The target is TcrX, a putative transcriptional regulatory protein from Planctomycetes bacterium Pla133, or possibly one domain of it. The site is a patch of helix and neighbouring loops that mixes hydrophobic and charged side chains.

Target sequence: MLCSSGKEAPSASLEEIAMNAESDGGLGLIFVVDDEPMICELAVMALGRKGYQVEVASSVPEALERFKLLSSRLAAVIVDKNLPGSNGIDLIDTFRLTVPDLPALLISGELMTGDGSFTGPTAVVGKPFRLEELSATLAEVIARRGR

The starting minibinder, 63 residues long: QDERRRYREAKERFREFLRKFRRYLAKRENDGDGDDDDEELERLFDEFDDNMYEFLEFLRRRR

The two are predicted to dock like this:
Amino acid sequence: MLCSSGKEAPSASLEEIAMNAESDGGLGLIFVVDDEPMICELAVMALGRKGYQVEVASSVPEALERFKLLSSRLAAVIVDKNLPGSNGIDLIDTFRLTVPDLPALLISGELMTGDGSFTGPTAVVGKPFRLEELSATLAEVIARRGR
Amino acid sequence: QDERRRYREAKERFREFLRKFRRYLAKRENDGDGDDDDEELERLFDEFDDNMYEFLEFLRRRR
Repeated sequence: MLCSSGKEAPSASLEEIAMNAESDGGLGLIFVVDDEPMICELAVMALGRKGYQVEVASSVPEALERFKLLSSRLAAVIVDKNLPGSNGIDLIDTFRLTVPDLPALLISGELMTGDGSFTGPTAVVGKPFRLEELSATLAEVIARRGR
Repeated sequence: QDERRRYREAKERFREFLRKFRRYLAKRENDGDGDDDDEELERLFDEFDDNMYEFLEFLRRRR
């Protein structure tokens, strides 16, 4: 317990400064789930340039494990719809059991009709996509996080 | 197989591009000069975006 500066009420502690740095460390933390390694590397570079922090997982078991560590800090997830042995929509639904309003961007190789009935803020980006489309859609879905 | 070779070539191009891009960013932070850097950065991004788009098209067709 450090009480080195109790004289001034708004004095910031080292823990408070560190938390503010994480909160203000760019546009937020993005968790990307895709089984293709180059897509994960692409996301780290492209979104990192935009000011996001990026964590990745290349499988559903890894994603579930890492999500337990990241969930309270996530600004959004990006999930490939086609994952080995799983559907990316089901993974997003699972994440939302813990974080119901988690913004999600679904990457799909097929055009979706837009009939999605999602429980939280969701956007879809088709393959192939441009980097500007990915980043703009991500920012839009994050802005839709209600509350 | 031709698909495996294309994948390795695309991966190699992507890594070469990442190396160029990181070197450019490091140089820009040291120099701090903005006008010529902006034009070079836009060209690097356009090249990267094109390579990435082609790679994503390949991945879409793989399935």

All the structures here are computed, and each mutation's effect is inferred from how a predicted complex rates, with nothing measured. Each candidate is made from, and compared with, the best design so far, which I call the template. The starting design has no reliably predicted placement on the target.

Per the model, Asp49Asn with Leu56Thr probably leaves recognition of the target unchanged. These mutations remove a charge and a large hydrophobic side chain from the binder's second helix. Neither version docks convincingly, so this says little about either position, and the template stays.

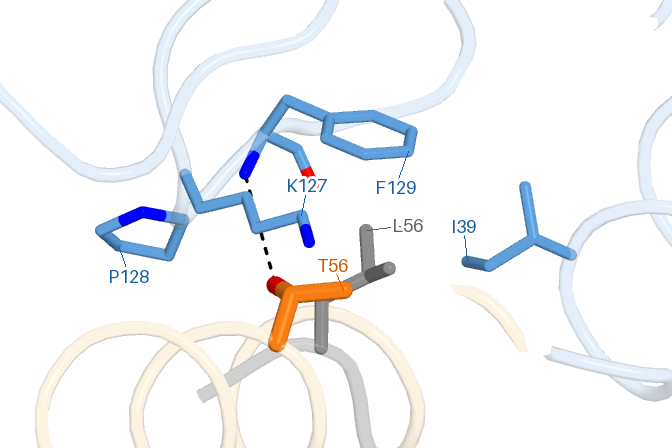
Leu56Thr near target Ile39, Lys127, Pro128 and Phe129, with the old side chain gray, the new one orange and target residues blue. In every panel, a dashed line is a polar contact in that particular model; a bond that most other predictions lack is treated as absent in the text.

Lys11Arg, in the first helix, probably leaves the binder binding more tightly, according to the prediction. A defined complex appears, with Arg11 forming a salt bridge to target Glu36 and resting against target Pro37. Arginine's broad, flat charged group may suit this spot better than lysine's amine. This becomes the template.

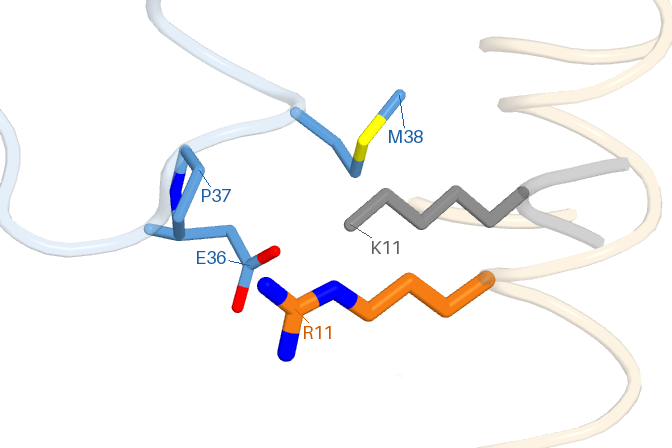
Lys11Arg with target Glu36, Pro37 and Met38.

The predicted outcome of Leu56Ile is no real change in binding. Isoleucine meets the same target residues as leucine: Ile39, Lys127, Pro128 and Phe129. Elsewhere, binder Leu59 reaches target Glu36, while Arg11 loses its salt bridge and its contact with target Pro37. The template keeps leucine.

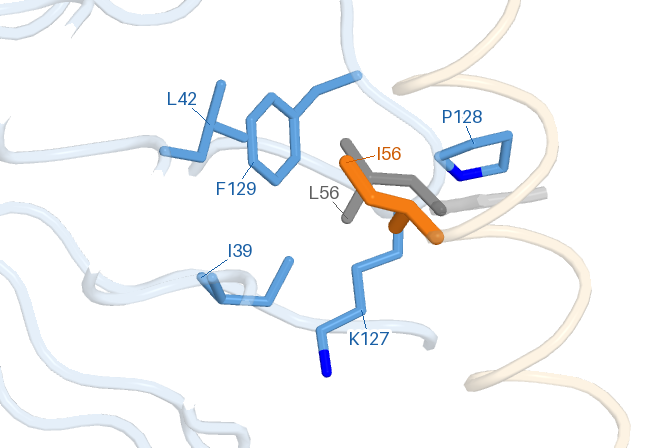
Leu56Ile with target Ile39, Leu42, Lys127, Pro128 and Phe129.

Here's my read on Phe45Leu: probably no real difference in predicted affinity. The binder's phenylalanine lies against target Arg49, which leucine only grazes, and binder Glu42 loses its salt bridge to that arginine. These contacts seem dispensable in this pose, but the mutation is not kept.

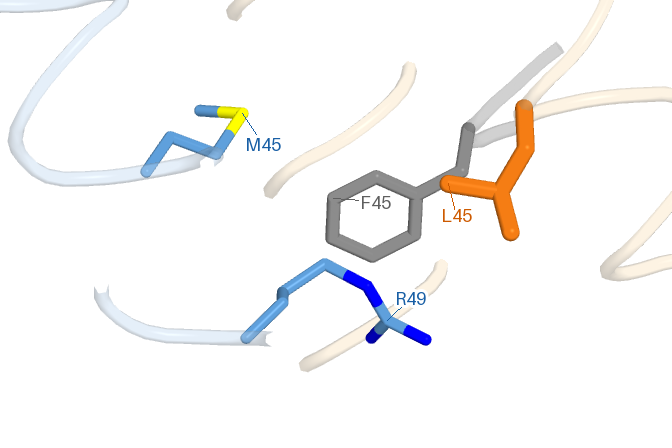
Phe45Leu with target Met45 and Arg49.

Modelled affinity after Arg11Val with Leu41Tyr stands level with the template's. Valine gives up target Glu36 and Pro37 for target Met38, while tyrosine leans on target Arg49, which leucine scarcely reached. The gains may offset the losses, and the salt bridge from position 11 appears replaceable. Neither mutation carries forward.

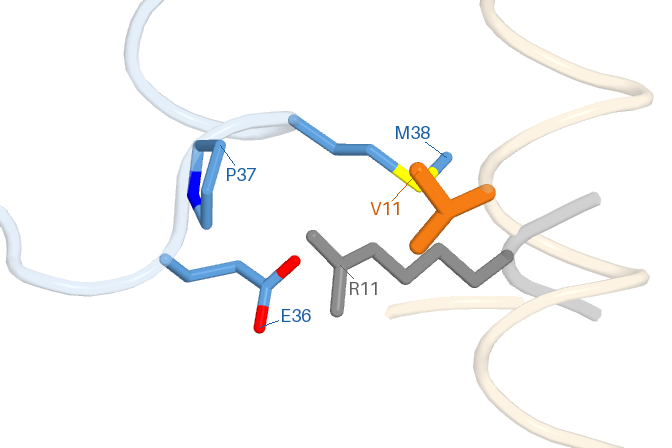
Arg11Val with target Glu36, Pro37 and Met38.

Per the model, Leu56Val probably impairs recognition. Leucine sits against target Ile39 and the loop from Lys127 to Phe129, whereas the valine candidate no longer docks reliably. Since isoleucine is tolerated, I suspect insufficient reach more than branching near the backbone. Leucine stays.

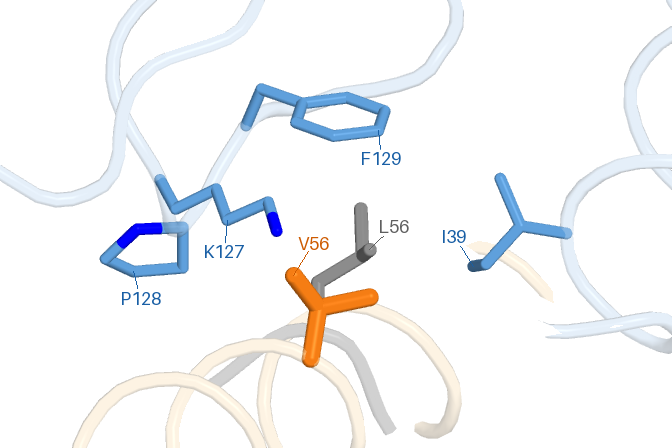
Leu56Val with target Ile39, Lys127, Pro128 and Phe129.

Tyr53Glu with Arg63His probably leaves the binder binding less tightly in the model. Tyr53 covers target Pro128, Phe129 and Arg130, while the terminal Arg63 just brushes target Asn82. The candidate has no dependable pose and is dropped. Losing the aromatic ring is the likelier cause, though the mutations are not tested separately.

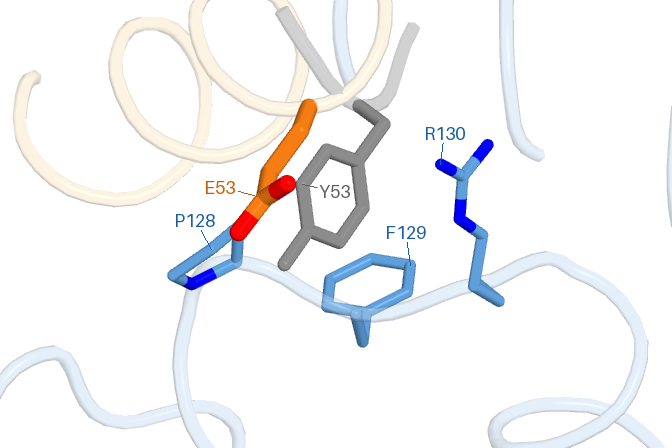
Tyr53Glu, laid onto the earlier design's pose, with target Pro128, Phe129 and Arg130.

The computed outcome of Phe48Trp is a loss of binding. Phenylalanine nestles among target Leu42, Met45 and Leu131, and with tryptophan the model cannot settle on a complex. The larger ring probably overfills this hydrophobic spot, and the template is unchanged.

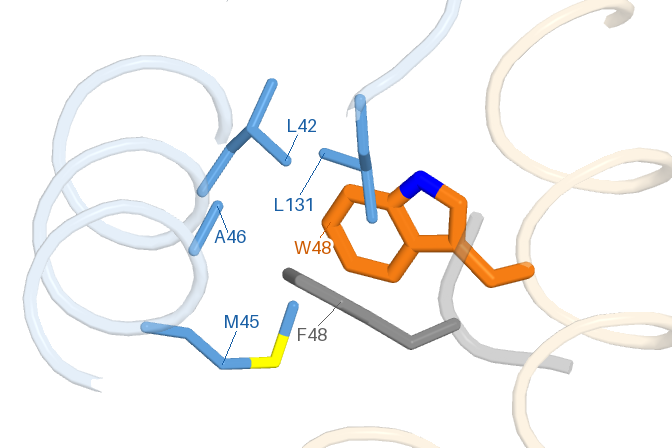
Phe48Trp with target Leu42, Met45, Ala46 and Leu131.

My read on Glu57Leu is probably no real difference in modelled affinity. Both side chains touch target Pro128, so swapping charge for hydrophobicity seems to buy nothing here. Binder Arg15 also loses contact with target Met38. Glutamate stays.

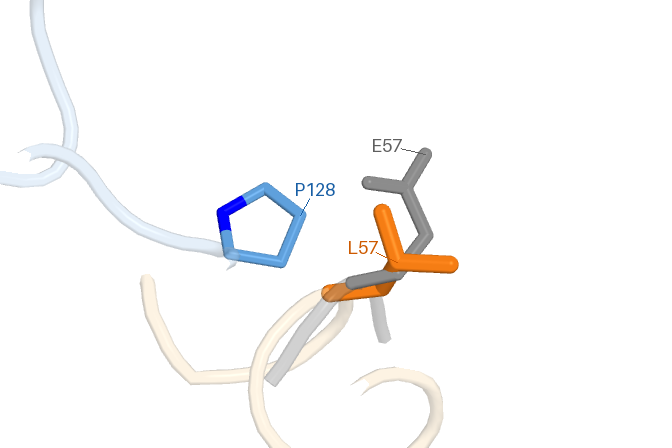
Glu57Leu with target Pro128.

Predicted affinity after Phe48Trp with Arg63Asn stands below the template's. The design again loses its defined placement, and with it the fit of position 48 against target Leu42, Met45 and Leu131. Tryptophan alone does the same, so the change at the tail need not be involved. Both are discarded.

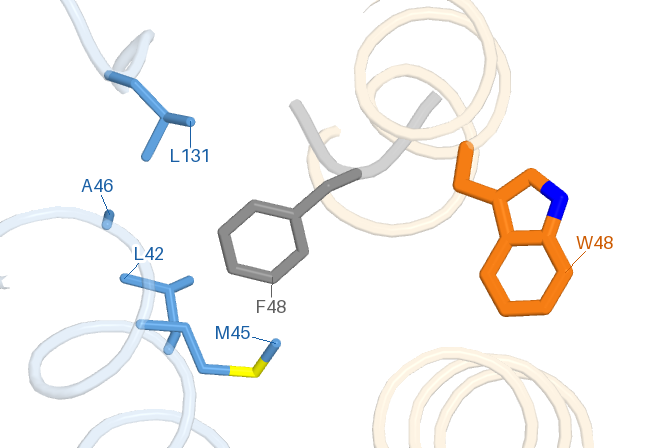
Phe48Trp, laid onto the earlier design's pose, with target Leu42, Met45, Ala46 and Leu131.

Per the model, Phe48Leu with Leu56Met probably enhances recognition, and by a large margin. Leu48 keeps target Leu42 and Leu131 but releases Met45, while Met56 keeps target Ile39, Pro128 and Phe129 but releases Lys127. The binder shifts, bringing its Phe14 onto target Glu41 and its Phe17 and Phe45 onto target Met45. Arg11 leaves target Glu36 and Pro37, and Arg15 leaves target Met38.

A smaller residue at 48 and a flexible one at 56 may let both helices seat better, though neither mutation can take the credit alone. This is the new template.

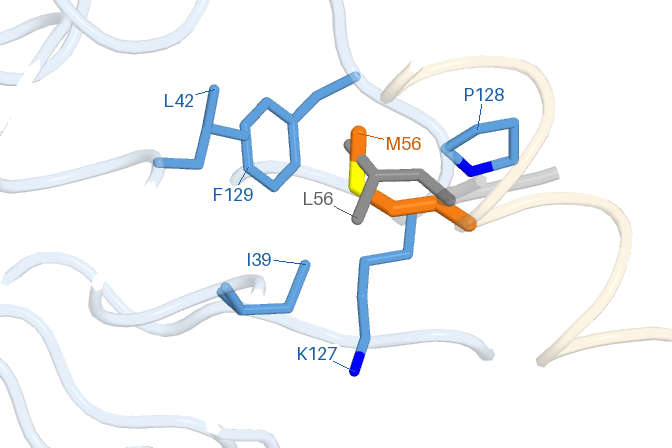
Leu56Met with target Ile39, Leu42, Lys127, Pro128 and Phe129.

Phe55Tyr probably leaves the binder binding far less tightly, the prediction says. Tyrosine keeps phenylalanine's contacts with target Glu36 and Met38 and adds a hydrogen bond to that glutamate. However, the pose moves: binder Tyr7 loses its own hydrogen bond and packing with Glu36, and binder Phe14 trades target Glu41 for Leu42. The new hydroxyl may displace an existing partner, so an added hydrogen bond need not be a net gain. Phenylalanine stays.

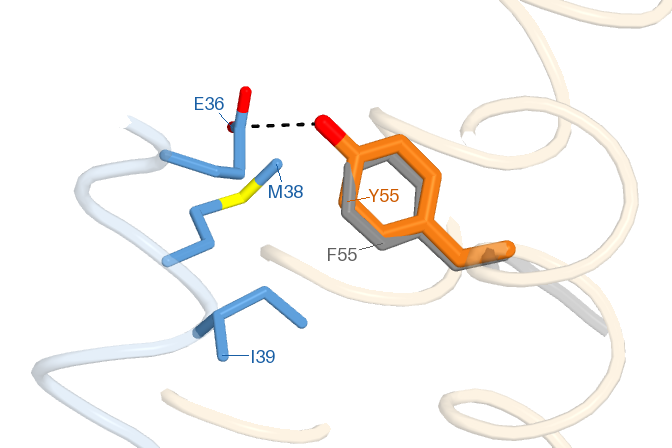
Phe55Tyr with target Glu36, Met38 and Ile39.

The predicted outcome of Arg11Trp with Met56Phe is a large loss of binding. In the template, Arg11 lies on target Met38, and Met56 on target Ile39, Pro128 and Phe129. With bulky rings at both positions, no trustworthy complex emerges. Either could be crowding the interface, and neither is kept.

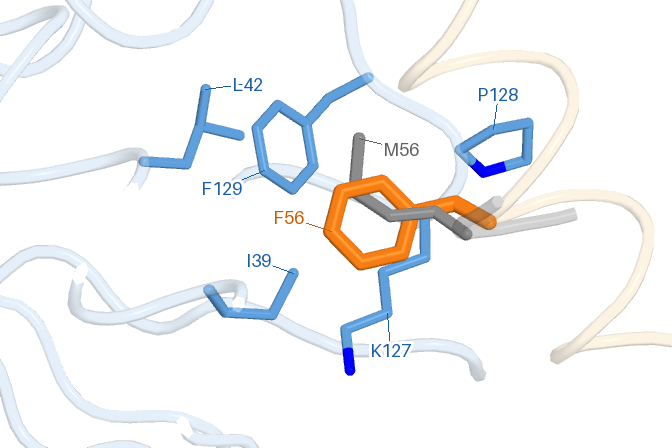
Met56Phe with target Ile39, Leu42, Lys127, Pro128 and Phe129.

Here's my read on Phe45Tyr: probably a large loss in computed affinity. The ring keeps target Arg49 but moves off Met45 toward Ala46 and Leu131. Binder Phe14 and Phe17 lose target Glu41 and Met45 respectively, and new contacts from binder Arg15, Leu18 and Met52 apparently do not compensate. Accommodating the hydroxyl may disturb the aromatic cluster, so the template stands.

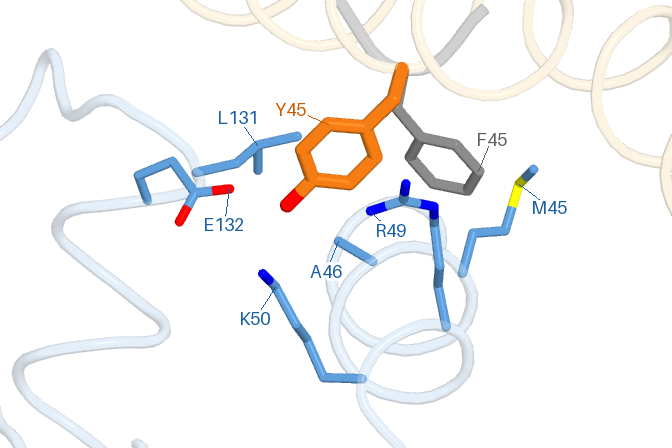
Phe45Tyr with target Met45, Ala46, Arg49 and Leu131.

Expected affinity after Met52Ser stands below the template's. Methionine spans target Met38 and Leu42, while serine reaches only Leu42. Binder Tyr7 also leaves target Glu36, and binder Phe14 leaves target Glu41. Salt bridges appear from binder Arg22 and Glu42 to target Glu41 and Arg49 respectively, but seem a poor substitute for hydrophobic filling. Methionine stays.

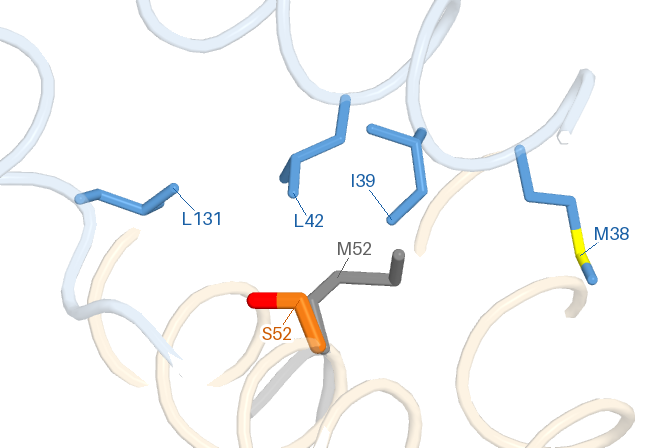
Met52Ser with target Met38, Ile39, Leu42 and Leu131.

Per the model, Tyr24Ile, Leu25Arg and Glu29Ala together probably enhance recognition. None of these first-helix positions holds a consistent target contact before or after, although binder Phe14 gains one with target Leu42. An indirect effect on the helix is possible, but the contacts don't really explain the gain. All three carry forward.

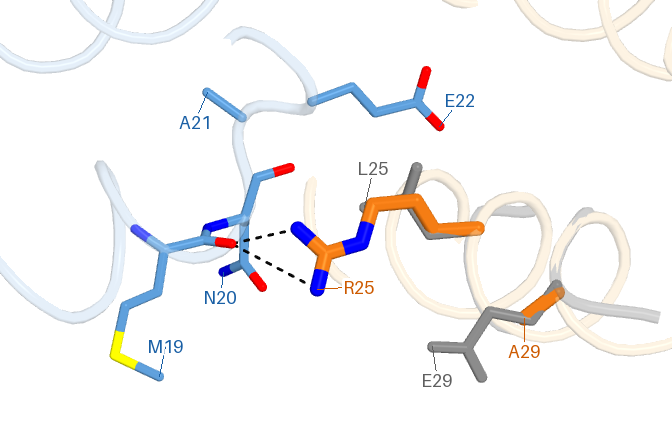
Leu25Arg and Glu29Ala, with the old binder laid onto the new pose and target Met19, Asn20, Ala21 and Glu22 drawn.

That candidate is the best overall, with a confidently modelled interface and far better predicted binding than the start. It carries Lys11Arg, Tyr24Ile, Leu25Arg, Glu29Ala, Phe48Leu and Leu56Met.

Final sequence: QDERRRYREARERFREFLRKFRRIRAKRANDGDGDDDDEELERLFDELDDNMYEFMEFLRRRR

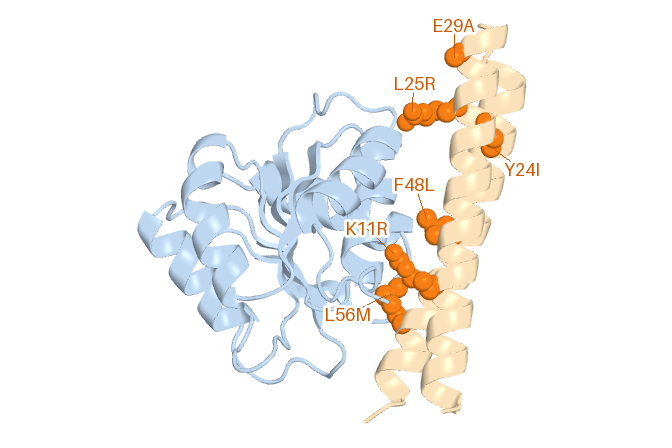
The whole final complex, with the target pale blue, the binder pale orange and side chains that differ from the start as orange spheres.

For this target, the predictions favor a well-fitted hydrophobic face with polar partners at its edges. On the binder, that means Leu48 and a long Met52 over target Leu42, Met56 against target Ile39 and the Pro128 loop, and Tyr53 along that loop. Binder Phe14 covers target Glu41 and Leu42, while Phe17, Leu18, Phe21 and Phe45 gather around target Met45. At one edge, binder Arg11 and Phe55 lie on target Met38, and Tyr7 hydrogen-bonds to target Glu36. At the other, binder Asp49 and Asp50 pair with target Arg130, though their contribution is never isolated.

The predictions argue against tryptophan at binder position 48, shortening 52 to serine or 56 to valine, and adding a hydroxyl to Phe45 or Phe55. Glutamate at 53 and large rings at 11 and 56 are also suspect, although they appear only in paired mutations.